# Design review: a minibinder for a bacterial MaoC domain-containing dehydratase

Target dehydratase sequence: MAQEMARLFYEDLNIGDQDQSTGRTITETDVVSFAGLSGDFNNMHIDEEFAKKTVFGTRVAHGLCVLSIASGLWFTMQRLATIAFMGLEDWRFSKAVKFDDTIRITRNLVEKREHKRPNMGFLIFEVKVHNQADEVVQEGKWVILVQRKGS

Starting minibinder, 68 residues: GDEYSEGGIEKKLEKMRSLVAQLKVAIQQNKQGVDTTALQKDLIDQIARIYYAHIQNPEFQEALILPD

Predicted starting complex, target first:
């Protein structure tokens, strides 16, 4: 057996369980690369002379760029026996993220739902993206399908 | 009307422009010695929520410009 990090199964988690990721600084490289990947070259992300004139005072990251990076930070937290990332519910963008801001995420298990198959269950996490001032910049729910023990 | 009709979108744009104008006033007051730091932050956050809800509409991007 390869050495693997311990992972939590559906039964190992209880409503109210919380975890927090490591931090990740958002860079110009991240945002320019995401513009290239997504095709979203709006001036707010790529034109500092334009962005300087705005209420934000400088370029900002795409909301979806921040969300995509947040999805990677998930894997810095306690590993789950994940079958699938089923979706997002009620995701909202509430504050701008500027270049050189550092984000981290928190998750809070708010609901466990039975699956018709006995070897799995749904875990619904409230997820918040925080900046370096511990302000919430994005939030919503992630729906994760997770394996049960002994299945 | 319907907030997603053209009239409803125009009302959202008018609201955003009003918030930007209020931010300009708050910034000017701060230069004159009135502590408006908390007000400015609240206005910027309200502006951001409107901007992100209408990210695909370039009129909302242009509305982010602080007037001289």
């Amino acid at each position: 057996m390869a050495q693997e990090m311990a992972r939590l199964f559906y039964e190992d988690l209880n409503i109210g369980d919380q975890d927090q990721s490591t931090g990740r600084t958002i860079t110009e490289t991240d945002v320019v690369s995401f513009a290239g990947l997504s095709g979203d070259f709006n001036n707010m992300h790529i034109d500092e002379e334009f962005a300087k004139k705005t209420v934000f005072g400088t370029r900002v990251a795409h909301g979806l760029c921040v969300l995509s990076i947040a999805s990677g930070l998930w894997f810095t937290m306690q590993r789950l026996a994940t079958i699938a990332f089923m979706g997002l519910e009620d995701w909202r963008f509430s504050k701008a993220v500027k270049f050189d801001d550092t984000i981290r995420i928190t998750r809070n298990l708010v609901e466990k739902r039975e699956h018709k198959r006995p070897n799995m269950g749904f875990l619904i996490f409230e997820v918040k993206v925080h900046n370096q001032a511990d302000e919430v910049v994005q939030e919503g729910k992630w729906v994760i399908l997770v394996q049960r023990k002994g299945s | 009307g319907d907030e997603y009709s053209e009239g409803g979108i125009e009302k959202k744009l008018e609201k955003m422009r009003s918030l930007v104008a209020q931010l300009k006033v708050a910034i000017q007051q701060n230069k004159q010695g009135v502590d408006t730091t908390a007000l400015q932050k609240d206005l910027i956050d309200q502006i951001a929520r409107i901007y992100y809800a209408h990210i695909q509409n370039p009129e909302f991007q242009e509305a982010l410009i602080l007037p001289d």

Much of the site lies in target loops. One side is largely hydrophobic, formed by target M44, F50, T54, V55 and F56, and the other runs from F93 to A96, with E135 nearby. The binder's second helix spans both sides, its first helix touches target V55, and its third helix and tail follow the hydrophobic side.

All structures and outcomes here come from computational prediction, and no binding has been measured. Each round makes one or two swaps in the running best, initially the starting design.

## The second helix and the tail

Round 1 pairs R49->S with I65->E, and the bottom line is far poorer predicted binding. Binder R49 originally rests against target S94, and binder I65 against target F50, but the variant has no reliable placement. A charge beside that aromatic ring is a plausible cause, though this round cannot separate the swaps.

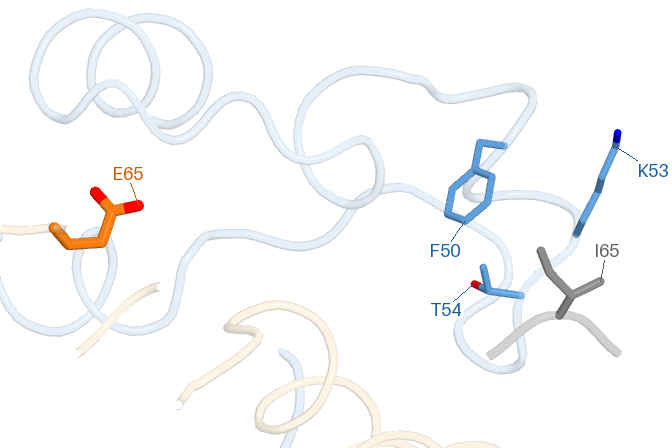
I65->E laid onto the earlier pose near target F50, K53 and T54, with the old side chain gray, the new one orange and target residues blue. Throughout, dashed lines are the polar contacts of just the one model drawn; the text counts only contacts that most of the models share.

Given L64->W in round 2, the variant is expected to fall far short of the running best. In the third helix, L64 nestles among target M44, T54 and F56 and makes a backbone hydrogen bond with V55. With tryptophan no convincing complex emerges, suggesting that the space cannot take so large a ring.

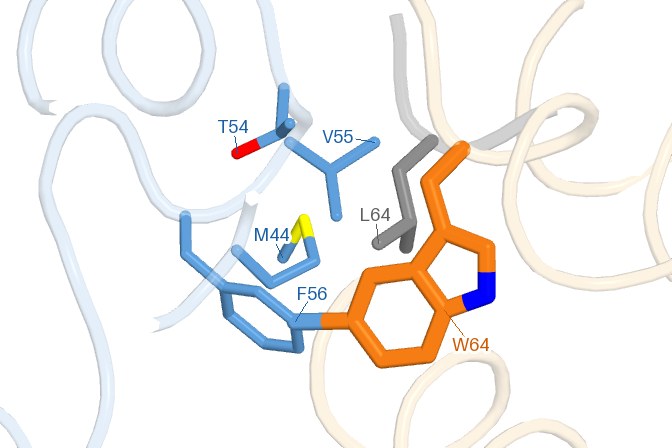
L64->W among target M44, T54, V55 and F56.

Round 3 sets Y52->P against the running best, and the prediction is worse. The tyrosine lies against target F93 and A96, whereas proline keeps no consistent contact, although binder I55 now reaches target N42 and H45. Proline removes an aromatic surface and may also distort the second helix.

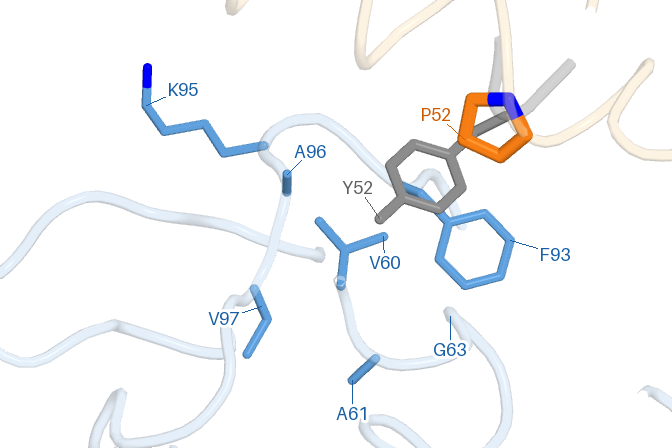
Y52->P with target A61, G63, F93 and A96.

Round 4 combines Y51->V and Q61->Y, which comes down to much weaker predicted binding. Binder Y51 normally touches target M44 and F56, and binder Q61 touches target M44 and F50. The variant cannot be placed with confidence. Lost bulk at one position or added bulk at the other could be responsible.

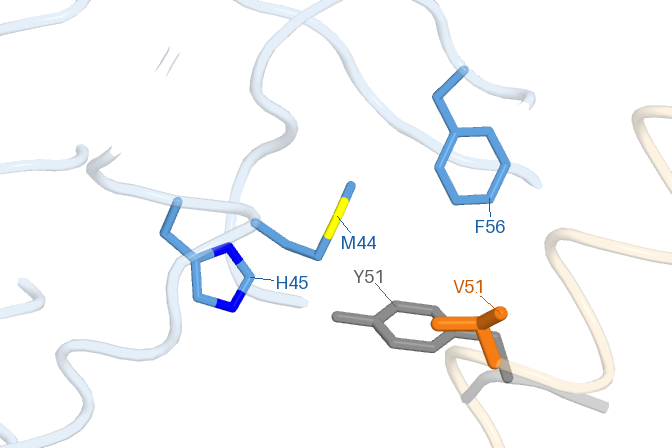
Y51->V laid onto the earlier pose beside target M44, H45 and F56.

With R49->V and Y51->F, round 5 is expected to surpass the running best. V49 keeps the contact with target S94, F51 keeps those with target M44 and F56, and binder Y52 gains target G63. Shedding a hydroxyl may suit the hydrophobic patch, and shedding a positive charge near target K95 may also help, but neither swap is tested alone. Both carry forward.

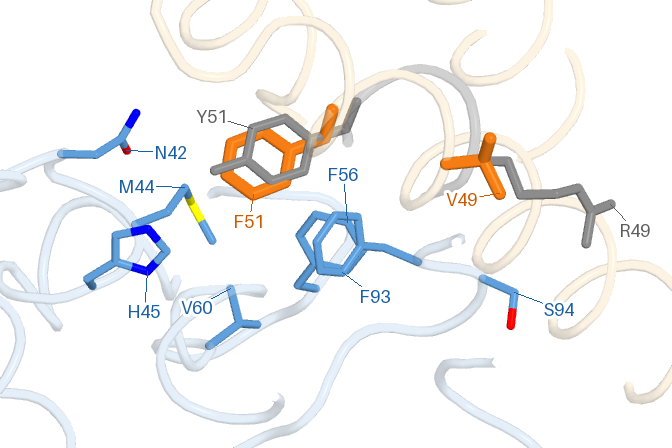
Y51->F and R49->V with target M44, F56, F93 and S94.

Round 6 compares I65->E alone with the new running best, and the computed result is far worse. Replacing the tail isoleucine that leans on target F50 is enough to leave the binder without a dependable pose. A carboxylate is probably a poor partner for that nonpolar ring.

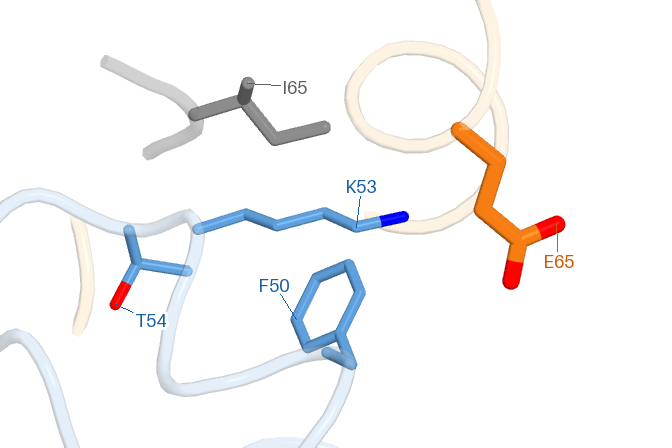
I65->E laid onto the earlier pose beside target F50, K53 and T54.

## Around target N42 and K95

The verdict on Q61->L in round 7 is far poorer predicted binding. In the running best, binder Q61 now sits against target N42, and with leucine the binding arrangement becomes uncertain. The asparagine may need a polar neighbor, and leucine's side chain offers no hydrogen bonding.

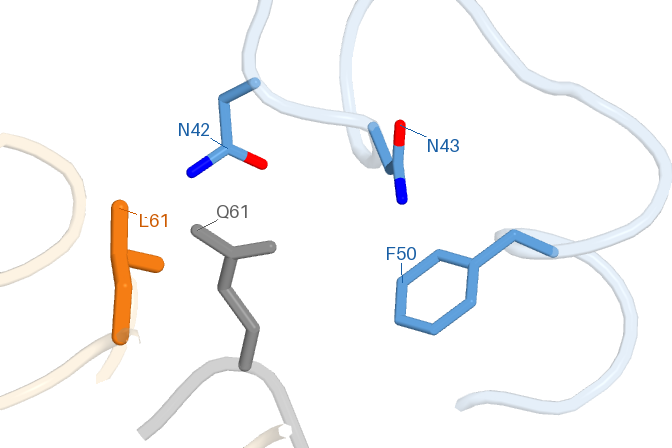
Q61->L laid onto the earlier pose near target N42, N43 and F50.

Given D45->Q, round 8 is expected to trail the running best by a wide margin. Binder D45 forms a salt bridge with target K95. Glutamine still touches the lysine and hydrogen-bonds to it, and binder Q61 gains a hydrogen bond to target N42. These neutral interactions apparently cannot replace the charge pair.

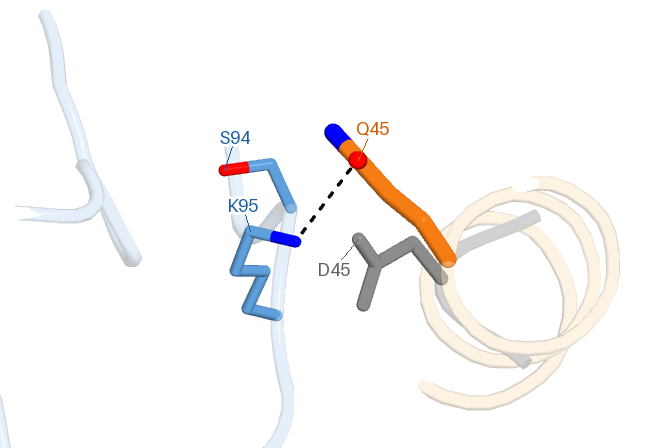
D45->Q beside target S94 and K95.

Against the running best, D45->W in round 9 is modelled as far worse. The aspartate that pairs with target K95 is gone, and no trustworthy pose remains. Tryptophan shares glutamine's lack of charge, and its bulk may add a steric penalty.

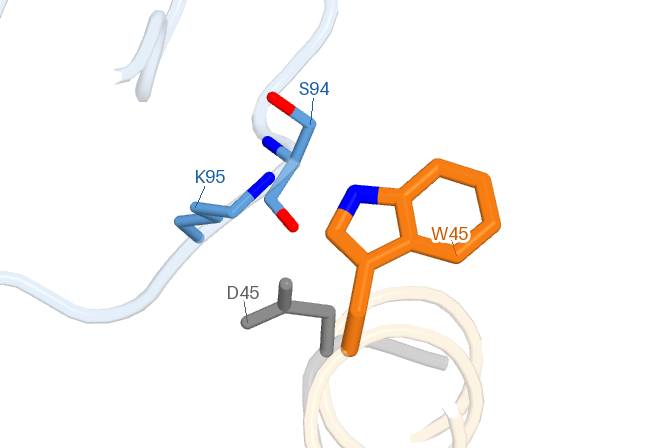
D45->W beside target S94 and K95.

For I55->P in round 10, the bottom line is improved predicted binding. This binder loop position keeps its backbone hydrogen bond to target N42 but stops packing against it. Meanwhile, binder F51 gains target H45 and binder Y52 gains target H62. Proline restricts the backbone, perhaps holding the loop in a shape that seats both rings better. P55 joins the running best.

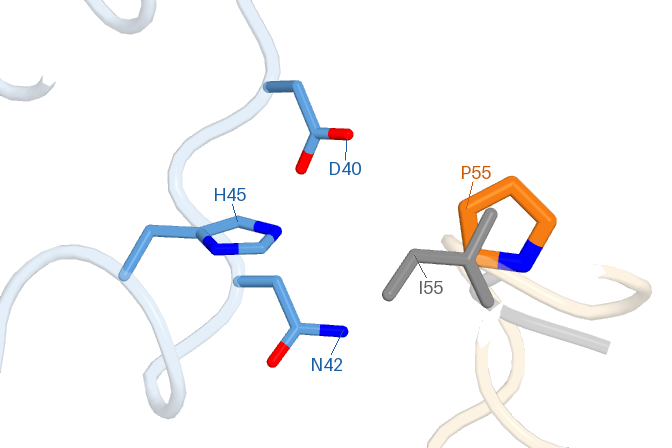
I55->P with target D40, N42 and H45.

## The middle of the interface and the third helix

With F51->G and Y52->E, round 11 is predicted to bind far less well than the running best. Binder F51 contacts target N42, M44, H45 and F56. Binder Y52 contacts target H62, G63, F93 and A96 and hydrogen-bonds to the backbone of A61. Without both rings the binder finds no credible pose, probably because so much packing disappears, though each swap's share is unknown.

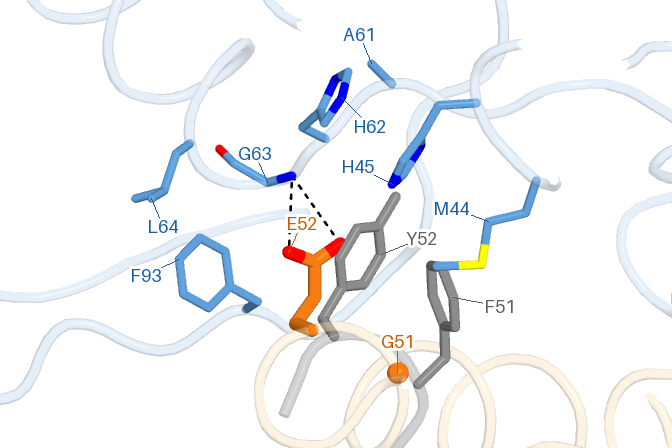
F51->G and Y52->E with target M44, H45, A61, H62 and F93.

Round 12 weighs Q61->T against the running best, and the prediction is better. Glutamine at this stage touches target N42 and F50. Threonine keeps both contacts and adds a hydrogen bond to N42, while binder P55 loses its backbone bond to that residue. A compact side chain bearing a hydroxyl and a methyl group seems to suit this partly polar, partly aromatic spot. T61 is kept.

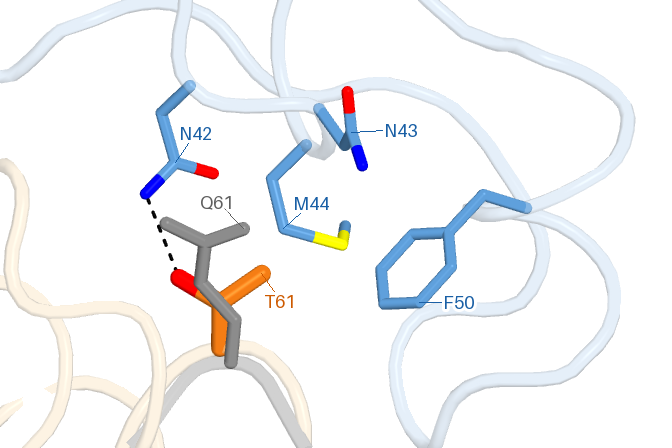
Q61->T with target N42, N43, M44 and F50.

The upshot of A48->Y in round 13 is much poorer predicted binding. The alanine fits against target F56 and K95, and tyrosine extends that reach to F93, S94 and A96. However, binder F51 loses target N42 and H45, and binder Y52 loses its bond to the target A61 backbone. The added ring appears to gain its contacts by displacing its neighbors.

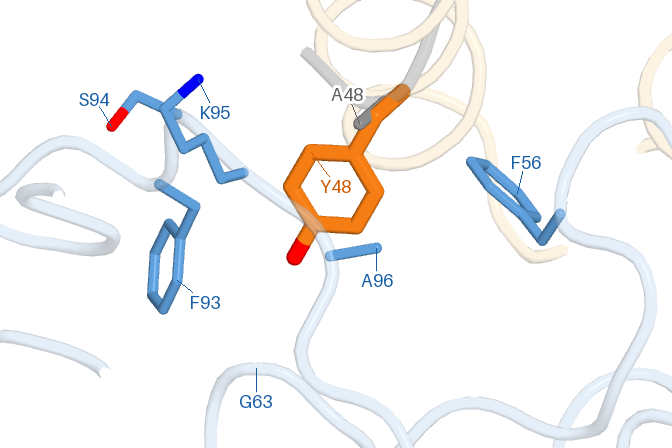
A48->Y among target F56, F93, S94, K95 and A96.

Given F51->L, round 14 is expected to fall well short of the running best. Leucine retains target M44 and F56 but gives up N42 and H45, and a new contact between binder I65 and target K53 does not compensate. Hydrophobicity alone seems insufficient here, where the flat ring spans more of the site.

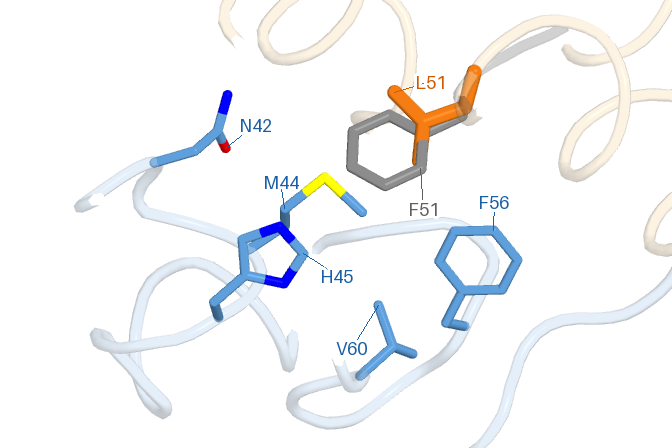
F51->L with target N42, M44, H45 and F56.

## From the rim to the center

Compared with the running best, I44->V in round 15 is computed to be about equivalent. Either side chain reaches target F56 from the second helix, so isoleucine's extra carbon appears to contribute little. The running best retains I44.

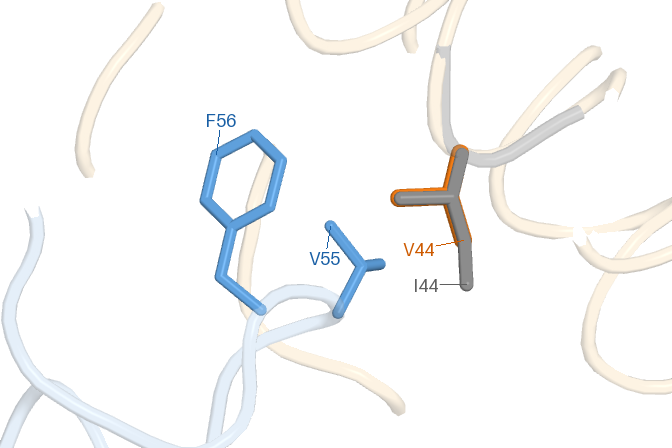
I44->V beside target V55 and F56.

The bottom line on E62->D in round 16 is essentially unchanged predicted binding. Both acids only graze target F50 from the third helix. Shortening such a peripheral side chain while preserving its charge probably disturbs little, and E62 stays.

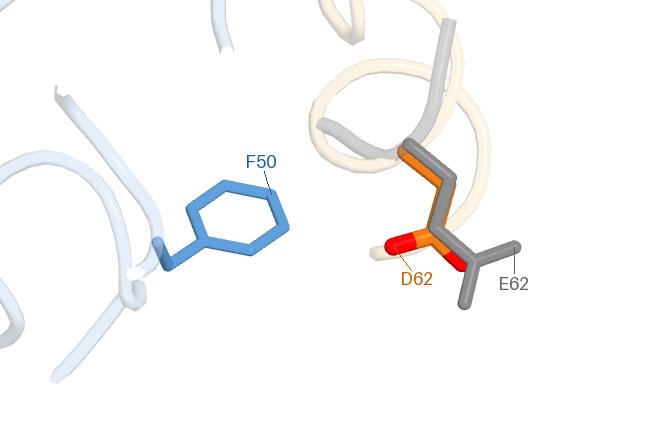
E62->D near target F50.

With K41->R, round 17 is expected to roughly equal the running best. Binder K41 makes a salt bridge with target E135, while arginine holds no lasting target contact. That bridge therefore looks dispensable, unlike the one to target K95. The swap is not adopted.

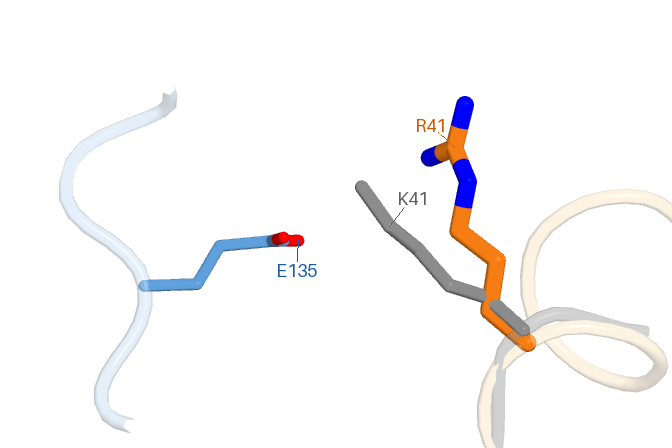
K41->R near target E135.

Round 18 sets D45->E and T61->Q against the running best, and the modelled outcome is far worse. Binder E45 preserves the salt bridge to target K95 but brings its negative charge close to target E135. Binder Q61 loses threonine's hydrogen bond to target N42 and its contact with F50. In the binder loop, P55 regains its backbone bond to target N42, and Q56 leaves target D40. Charge repulsion and the reversal of round 12 may both contribute.

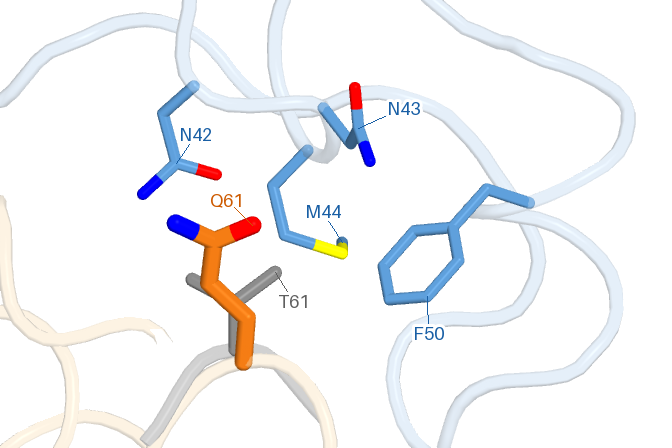
T61->Q with target N42, N43, M44 and F50.

For F51->S in round 19, the verdict is poorer predicted binding. Where the ring meets target N42, M44, H45 and F56, serine merely brushes M44. Binder A48 loses target K95, and binder Y52 loses target H62 and moves its hydrogen bond from the backbone of target A61 to that of K95. Lost packing is the likely cost, but the contacts do not explain why serine fares less badly than leucine.

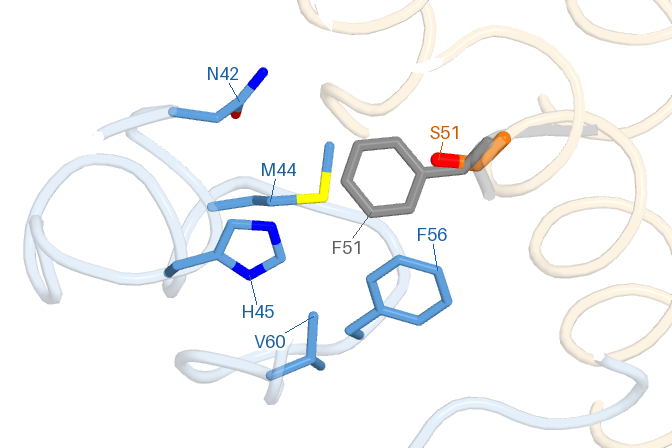
F51->S with target N42, M44, H45 and F56.

## The whole interface

The overall best is the round 12 design, carrying R49->V, Y51->F, I55->P and Q61->T. It is predicted to bind far better than the starting design, and its interface is modelled with confidence.

Final sequence: GDEYSEGGIEKKLEKMRSLVAQLKVAIQQNKQGVDTTALQKDLIDQIAVIFYAHPQNPEFTEALILPD

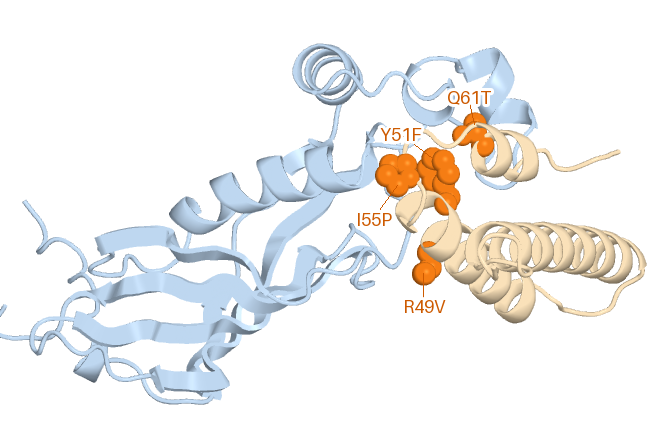
The final complex, with the target pale blue, the binder pale orange and the side chains that differ from the start as orange spheres.

The predictions favor an aromatic pair on the binder's second helix, with F51 against target N42, M44, H45 and F56, and Y52 reaching target A61 to G63, F93 and A96. On the same helix they favor aspartate at 45 to pair with target K95 and a small residue at 48. Valine at 49 fits, though its own contribution is unresolved.

Beyond that helix, the preferred binder residues are proline at 55, a small hydrogen-bonding threonine at 61, and aliphatic side chains at 64 and 65. The backbones of binder L64 and L66 bond to those of target V55 and K53. Binder V20, L23 and I47 also cover target V55 but remain untested, while positions 41, 44 and 62 tolerate the conservative swaps tried.

The predictions argue against removing either central ring, neutralizing binder position 45, placing a large aromatic at 48 or 64, using leucine at 61, or pointing an acid from position 65 at target F50.